Varying a minibinder against a GntR family regulator

A tyrosine stood out at this site, one helical turn from a phenylalanine and beside a patch of aliphatic side chains, with charged residues around the rim. The target was a GntR family transcriptional regulator from Synergistales, possibly one domain of it. All structures here were modeled, and every statement about binding is a prediction from those models, not a measurement.

Target sequence: MLKPAERSTLYKEVTEQMLLAIKNGVWKVGDKIPSEMELAERFQVGRNCVREATKSLAVSGILEARPGQGTFVSPVALRKIMAYELFDYMNEERAWIELMQVRAALESDLAYLAAERATAEDIRRLEEIVAKSTRANGKYHPSDQEELMVHSDFHEAIAEIAGNNFALKLLRSIKTEINEHRKKYWEFDEKIWEKMIKAHKQIVEHIANREPEKARHLMRKHLLESIEDYKKLKKNDK

Starting binder sequence: LKPFTRKDVDRLLYLLAEIYYDDSVSEEQKERNYQEAKRILEERFGDKADEILSRLKDAFSDLGNDAYAHKLAIKVIALDYQ

Folding the sequences together gives this model.
């Protein structure tokens, strides 16, 4: 059975250095890159390694081979590099942690503003969202799609009540990433779901009682605690 | 449409490598692999799946034995369609 194999980190290292040369502007869009012999000497590797790295980048459209003329940096090289780097980043564990840290900073202030601005109707709306979460916990497995949607609705409702339209747009733009990662937590631990419901109930109580500093503190605590809960689940899920 | 993930890249690599590099795999299995790869791409990119597959076929015909190179090609080509 023949399949592509990881034969050497050397191809990876050479490829990454060539990508870095493009990213840093050492090789600019439209430039002819150095010859295979020159690159082999500079990288202290065999010419075959450079040839394969160059071919990989050409097949990907980051470089353009022009027969008889050399190899050139594609007009779209930077766009392609940025796209795949974002893709790889979003698949890393730290991306989730860093996303939750941004949420804690943003949404704690939104909870503060909601406590100052919520109408009685707004409070009833928040109470209904929490009631749906509570009812679902008694009936359904945590992986239920309805439960994931109800959680997202709570945080968006607070942003709407706070009246920060830009923050609401930001939260909506990352909603898919948020919901996919929450799915992991709720699928694996009903105690974490109950803890979330309790935190949401307490936040609504502080909003209803016009306690902005307490609402801010509890929202921040709630979101930062989910990082620790995620780390525990990843550790136990080996 | 489903999100395109690193697991999808790994799965596509496996399926396509059996199609293009493994002579011990029956033609029936290669066809099943092709249909599975197509299904994965259709669920994530819709009607662009055939175009992506065509470009991946061309890329696989040009690359050597390095899995990193193949994963890079899958990622960069598919991400053109997001």
């Amino acid at each position: 059975m023949l399949k592509p194999a990881e034969r050497s980190t050397l191809y990876k290292e050479v490829t990454e250095q060539m990508l870095l040369a493009i990213k840093n502007g050492v090789w600019k869009v439209g430039d002819k890159i150095p010859s295979e012999m020159e690159l082999a000497e500079r990288f202290q590797v065999g010419r075959n390694c450079v040839r394969e790295a160059t071919k990989s980048l050409a097949v990907s459209g980051i470089l353009e081979a022009r027969p008889g003329q050399g190899t050139f940096v594609s007009p779209v090289a930077l766009r392609k590099i940025m796209a795949y780097e974002l893709f790889d980043y979003m698949n890393e564990e730290r991306a989730w942690i860093e996303l939750m840290q941004v949420r804690a900073a943003l949404e704690s202030d939104l909870a503060y503003l909601a406590a100052e601005r919520a109408t009685a109707e707004d409070i009833r709306r928040l109470e209904e969202i929490v009631a749906k979460s509570t009812r679902a916990n008694g009936k359904y497995h945590p992986s239920d799609q309805e439960e994931l949607m109800v959680h997202s609705d709570f945080h968006e409702a607070i942003a709407e009540i706070a009246g920060n339209n830009f923050a609401l747009k930001l939260l909506r733009s990352i909603k898919t990433e948020i919901n996919e990662h929450r799915k992991k937590y709720w699928e694996f631990d009903e105690k974490i779901w109950e803890k979330m419901i309790k935190a949401h109930k307490q936040i609504v109580e502080h909003i209803a009682n016009r306690e902005p500093e307490k609402a801010r503190h509890l929202m921040r605590k709630h979101l930062l605690e989910s990082i620790e809960d995620y780390k525990k689940l990843k550790k136990n899920d080996k | 449409l489903k999100p395109f993930t690193r697991k999808d890249v790994d799965r596509l690599l496996y399926l396509l490598a059996e199609i293009y590099y493994d002579d011990s795999v029956s033609e029936e299995q290669k066809e099943r692999n092709y249909q599975e790869a197509k299904r994965i791409l259709e669920e994530r990119f819709g009607d662009k799946a055939d175009e992506i597959l065509s470009r991946l076929k061309d890329a696989f015909s040009d690359l050597g034995n390095d899995a990193y190179a193949h994963k890079l090609a899958i990622k960069v080509i598919a991400l053109d369609y997001q």

The 82-residue binder laid its fourth helix against that aromatic pair, the target's Tyr84 and Phe87. Its N-terminal region and the loop before helix 4 added contacts on either side. Each variant was made from the running best and compared with it.

1. K75E with I77L was predicted to weaken binding greatly, so the start remained the running best. In helix 4, binder Lys75 had rested against target Phe87 and formed a salt bridge with target Asp88, while binder Ile77 only grazed target Val59. The variant could not be placed reliably. Glutamate may have repelled Asp88, although neither change was tested alone.

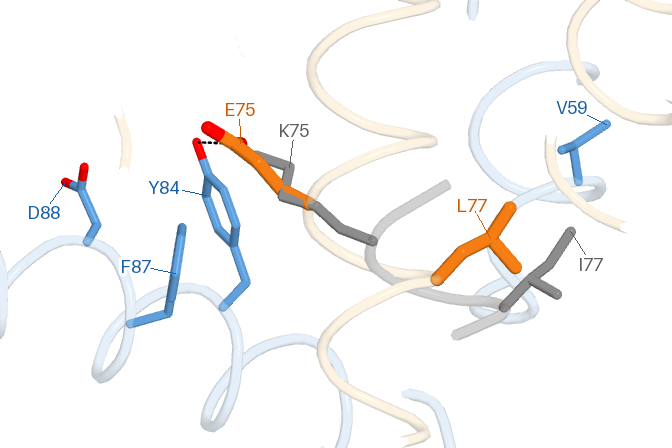
K75E and I77L near target Val59, Tyr84, Phe87 and Asp88, with old side chains in gray, new ones in orange and target residues in blue. Dashes in these pictures mark polar contacts in a single prediction; the text goes by what most predictions agree on, which may be fewer bonds.

2. D58Y with A69T improved predicted binding and became the running best. Binder Ala69, in helix 4, had scarcely reached target Ser56. Threonine, with its added hydroxyl and methyl groups, fitted against target Glu52 and Ser56, with a hydrogen bond to the first and a backbone hydrogen bond to the second. Binder position 58 in helix 3 made no lasting contact either way, so threonine was the likelier contributor, though not a proven one.

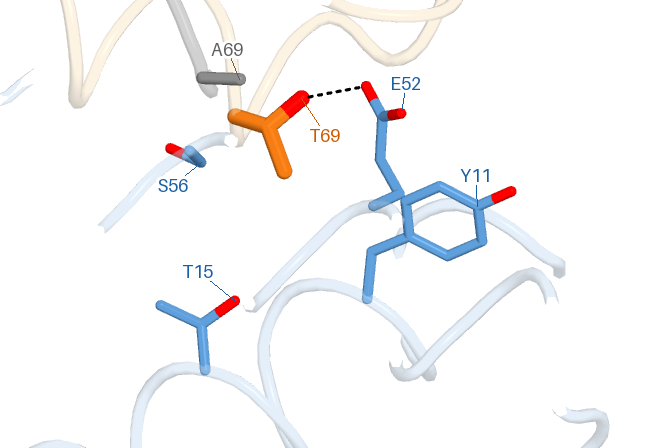
A69T with target Tyr11, Thr15, Glu52 and Ser56.

3. T5N with K75L ranked far worse and was dropped. The binder's loop residue Thr5 had brushed target Phe87 and Asn91, and its Lys75 had met target Tyr84, Phe87 and Asp88. Leucine could not keep the salt bridge to Asp88, but the modeled complex was too uncertain to show whether that mattered.

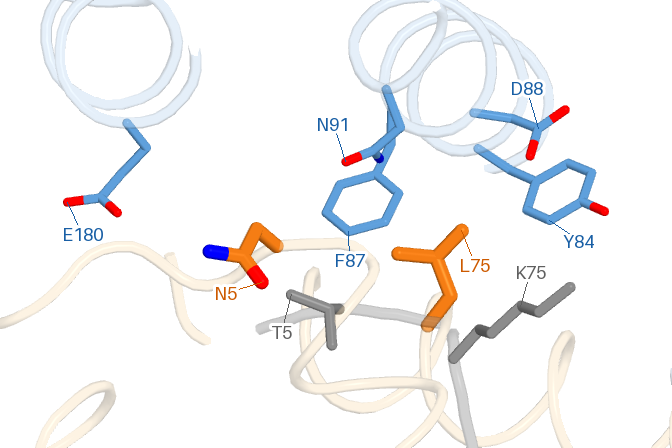
K75L and T5N with target Tyr84, Phe87, Asp88, Asn91 and Glu180.

4. F4W with L79F sharply decreased predicted affinity and was discarded. Binder Phe4, in the N-terminal loop, and Leu79, in helix 4, had both leaned on target Phe87. Enlarging two side chains around one ring may have crowded it, though no dependable arrangement emerged to confirm this.

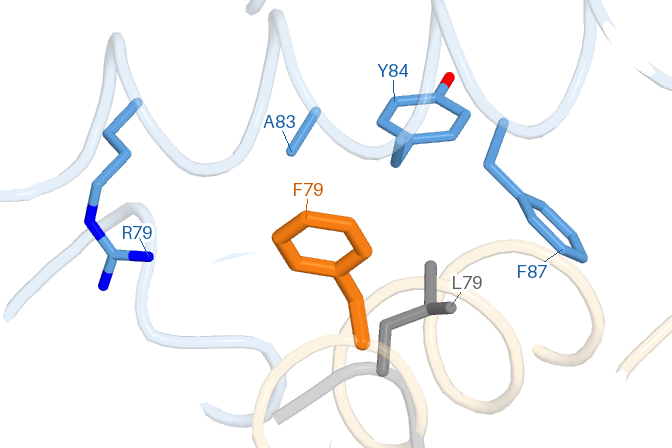
L79F beside target Arg79, Ala83, Tyr84 and Phe87.

5. D66L with Y68T was predicted to destabilize the complex severely, and the running best stood. At binder loop position 66, leucine kept aspartate's contact with target Tyr11 and added Glu52. In helix 4, binder Tyr68 had covered target Lys12 and Thr15 and hydrogen-bonded to Tyr84, whereas the shorter threonine reached only Tyr11. Binder Thr69 also lost its hold on target Glu52. Both the missing ring and a nonpolar leucine beside that acid could have contributed.

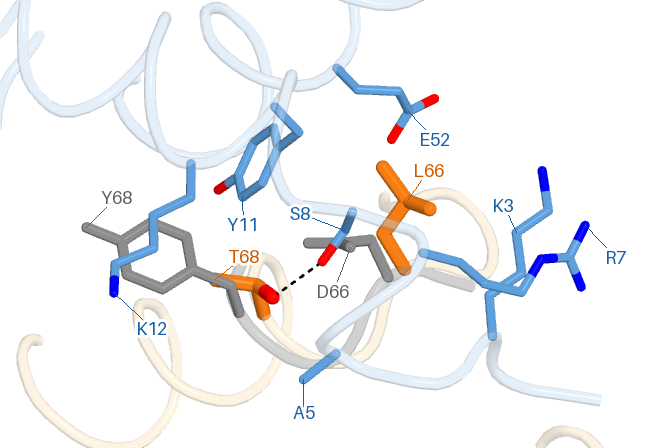
D66L and Y68T with target residues including Ser8, Tyr11, Lys12 and Glu52.

6. R6W with L72K greatly reduced predicted binding and was not kept. Binder Arg6, in helix 1, had touched target Asn91 and made a backbone hydrogen bond to it, while binder Leu72, in helix 4, lay against target Tyr84. The variant's placement was unreliable. Burying a charged lysine in nonpolar surroundings was a plausible cost, as was the bulk of tryptophan.

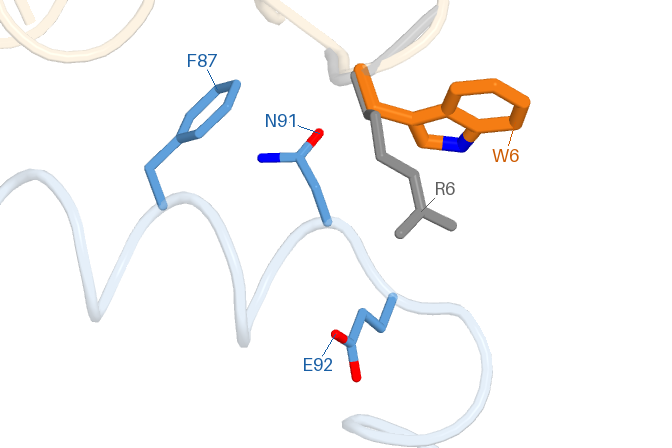
R6W near target Phe87, Asn91 and Glu92, with the variant laid onto the earlier design's pose.

7. A59M with L72M ranked worse, leaving the running best in place. Binder Met59, in helix 3, met target Val59 as alanine had, and binder Met72 reached beyond target Tyr84 to Ser56 and Leu57. Elsewhere, contacts shifted and binder Arg6 lost its backbone hydrogen bond to target Asn91. The cost of ordering two flexible methionines may have outweighed the wider reach.

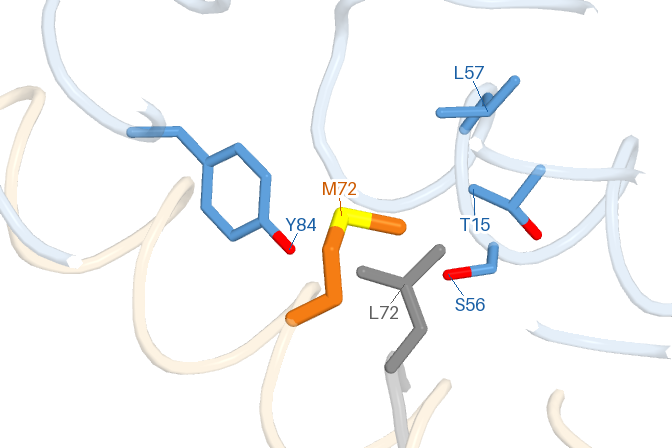
L72M with target Thr15, Ser56, Leu57 and Tyr84.

8. Y21K with L72F was predicted to strengthen binding, and both changes were carried forward. Where leucine had met only target Tyr84, binder Phe72 also engaged target Thr15, Leu19, Leu57 and Ile62. A broad, rigid ring appeared to suit this largely nonpolar pocket, even though binder Thr69 lost contact with target Glu52. Binder position 21 in helix 1 stayed off the interface, but an indirect effect could not be excluded.

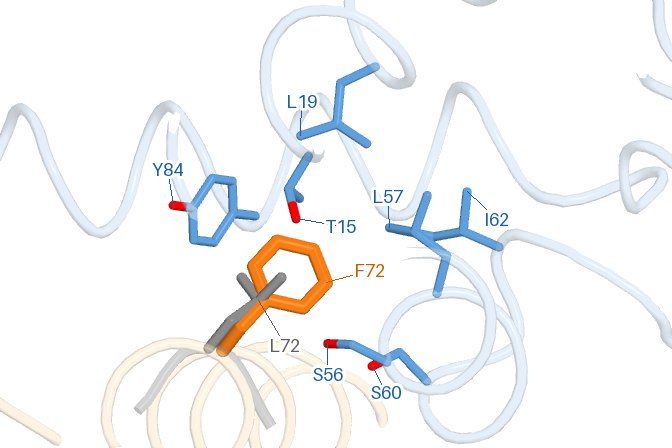
L72F among target Thr15, Leu19, Ser56, Leu57, Ser60, Ile62 and Tyr84.

9. With F4T and L63H, predicted affinity decreased steeply, and the pair was set aside. Binder Phe4 had contacted target Phe87, and binder Leu63, in the loop before helix 4, had nestled against target Lys55, Ser56 and Val59. No trustworthy complex was obtained. Both replacements were more polar, which probably made them poorer partners for these surfaces.

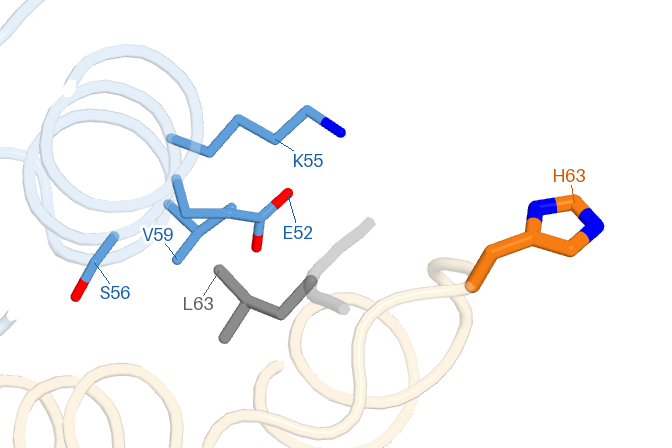
L63H near target Glu52, Lys55, Ser56 and Val59, with the variant laid onto the earlier design's pose.

10. A67G with D80V ranked far below the running best and went no further. In helix 4, binder Ala67 had only skimmed target Ser8, while binder Asp80 formed a salt bridge with target Lys80. Valine removed that charge, and glycine may have loosened the start of the helix. The model gave no reliable placement from which to judge either idea.

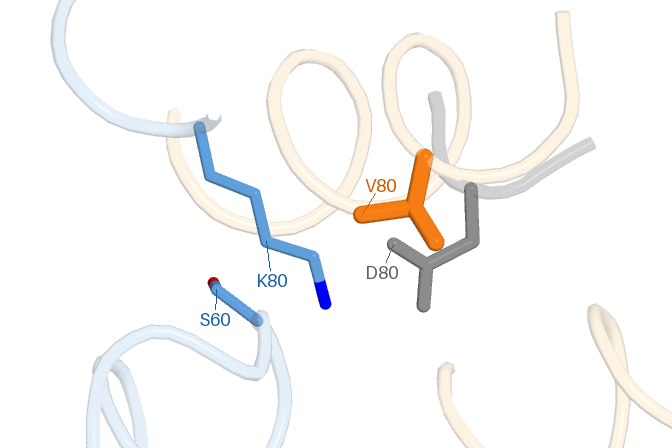
D80V beside target Ser60 and Lys80.

11. R6M with L79I left predicted binding essentially unchanged and was not adopted. Binder Met6 lay against target Phe87 and Asn91 but lacked the hydrogen bonds that Arg6 had made with target Asp88 and Asn91. Binder Ile79 touched target Ala83 and Phe87 just as leucine had, consistent with their matching size and nonpolar character.

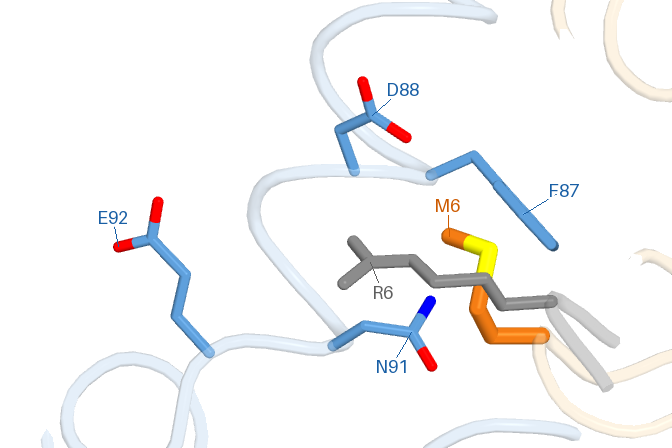
R6M with target Phe87, Asp88, Asn91 and Glu92.

12. Y14M with D62Q increased predicted affinity, giving a new running best. Binder position 14 in helix 1 had no persistent target contact before or after. At the end of helix 3, binder Gln62 kept aspartate's contact with target Val59 but lost a backbone hydrogen bond to target Lys55. These contacts did not explain the gain.

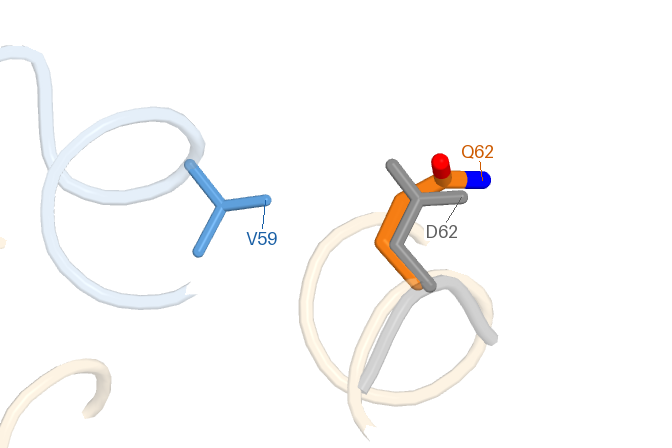
D62Q beside target Val59.

13. F72T with A73S was predicted to weaken binding and was dropped. Binder Thr72 only grazed target Ser56, Leu57 and Tyr84, vacating much of the pocket that phenylalanine had filled. Next to it in helix 4, binder Ser73 gained a hydrogen bond to target Ser56, which alanine had scarcely met. That bond apparently could not make up for the missing ring.

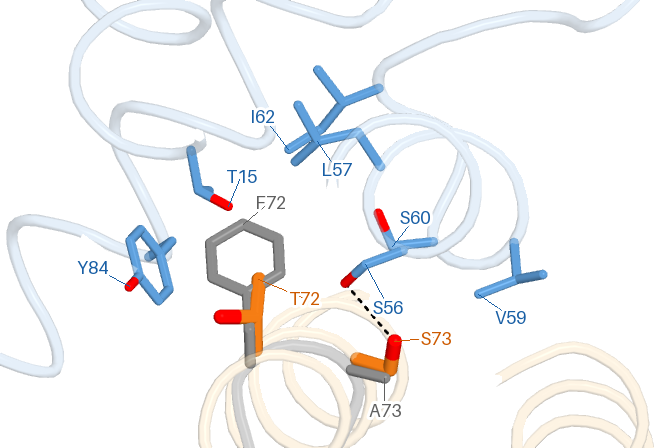
F72T and A73S with target residues including Thr15, Ser56, Leu57, Ile62 and Tyr84.

14. L13M with K75M ranked about level with the running best, which stayed. In helix 1, binder Met13 preserved leucine's contact with target Leu2. Binder Met75 still lay along target Tyr84 and Phe87 but had no salt bridge to Asp88. This suggested that the bridge was dispensable, and that its loss alone did not explain variants 1 and 3.

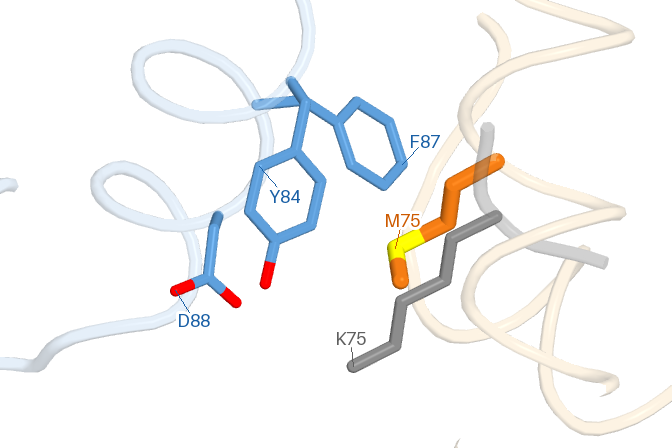
K75M with target Tyr84, Phe87 and Asp88.

15. After R6N and T69S, predicted affinity was about the same, and neither was kept. Binder Asn6 touched target Phe87 and Asn91 without the earlier backbone hydrogen bond. Binder Ser69 traded threonine's packing against target Tyr11 and Ser56 for Glu52, while keeping the backbone hydrogen bond to Ser56. Either small hydroxyl side chain seemed acceptable there.

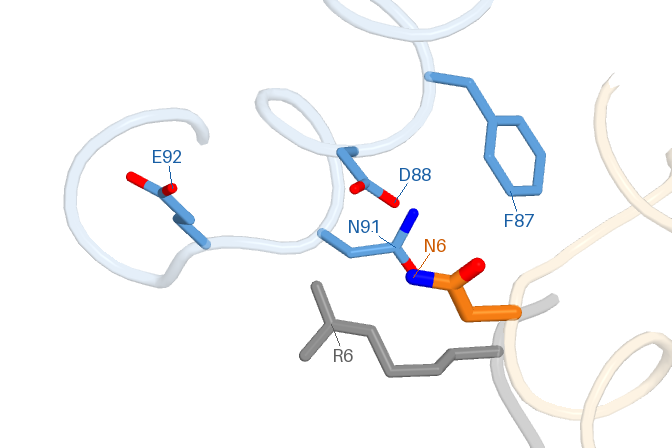
R6N with target Phe87, Asp88, Asn91 and Glu92.

16. P3K with N65G made no real difference to predicted binding, so the running best held. In the binder's loops, Pro3 had rested on target Thr176 and Glu180, and Asn65 had met target Lys3, with a hydrogen bond between their backbones. Neither replacement held a consistent contact, suggesting that these peripheral interactions contributed little.

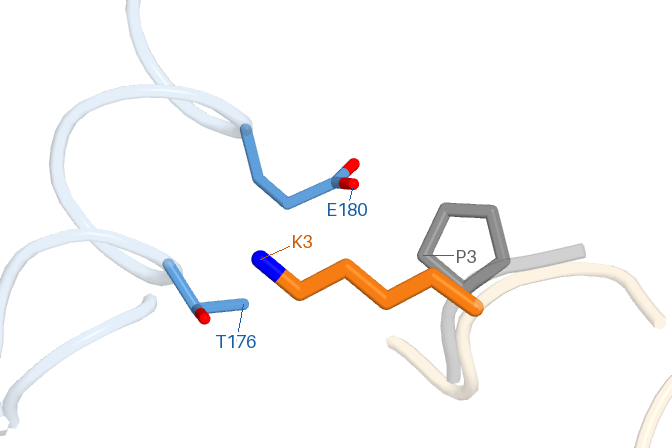
P3K near target Thr176 and Glu180.

17. R6K with K75A was predicted to leave the complex about as stable and was not carried forward. Binder Ala75 still touched target Tyr84 and Phe87 but gave up the salt bridge to Asp88. Binder Lys6 formed its own bridge to that aspartate while keeping arginine's contacts with target Asn91. This may have compensated, although variant 14 had tolerated losing the bridge.

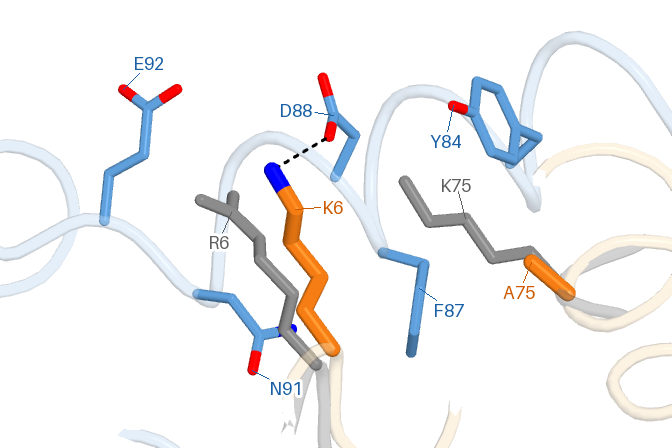
R6K and K75A with target Tyr84, Phe87, Asp88, Asn91 and Glu92.

18. K7W with A17F ranked about the same, and the running best was retained. In helix 1, binder Trp7 reached target Lys184 and Tyr185, where lysine had had no regular partner. Binder Phe17 lost alanine's faint contact with target Leu2. The added aromatic contact at the edge of the site brought no net predicted benefit in this pairing.

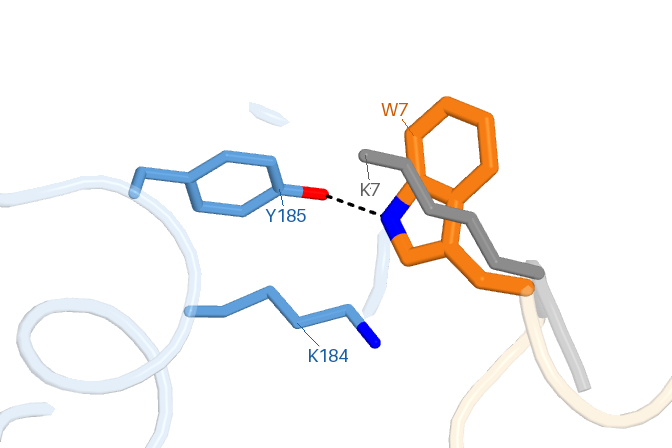
K7W beside target Lys184 and Tyr185.

The best design overall was variant 12, which ranked far better than the start and carried Y14M, Y21K, D58Y, D62Q, A69T and L72F.

Final binder sequence: LKPFTRKDVDRLLMLLAEIYKDDSVSEEQKERNYQEAKRILEERFGDKADEILSRLKYAFSQLGNDAYTHKFAIKVIALDYQ

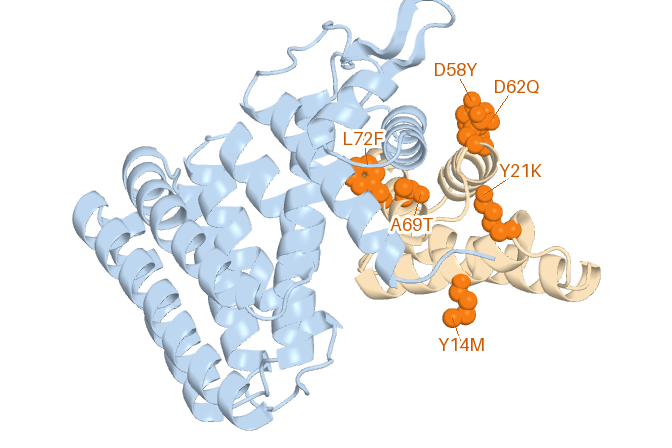
The whole final complex, with the target in pale blue, the binder in pale orange and side chains that differ from the start as orange spheres.

The predictions favored an interface carried by helix 4, although paired changes left each residue's role an inference. The clearest preference was for phenylalanine at binder position 72, filling the pocket of target Thr15, Leu19, Leu57, Ile62 and Tyr84. The higher-ranked binders also had tyrosine at 68, a small hydroxyl side chain at 69, and aspartate at 80 opposite target Lys80. They kept Leu63 against target Val59, and Phe4 plus leucine or isoleucine at 79 around target Phe87. Binder Val76 also sat in the interface but was never varied.

There was more latitude at binder position 6, which accepted methionine, asparagine or lysine, and at 75, which accepted methionine or alanine, although variants with glutamate or leucine at 75 ranked far worse. The predictions argued against a small or charged residue at binder position 72, polar replacements at 4 and 63 together, and larger rings at both positions flanking target Phe87. Keeping the nonpolar center snugly filled appeared to matter more than adding contacts at the rim.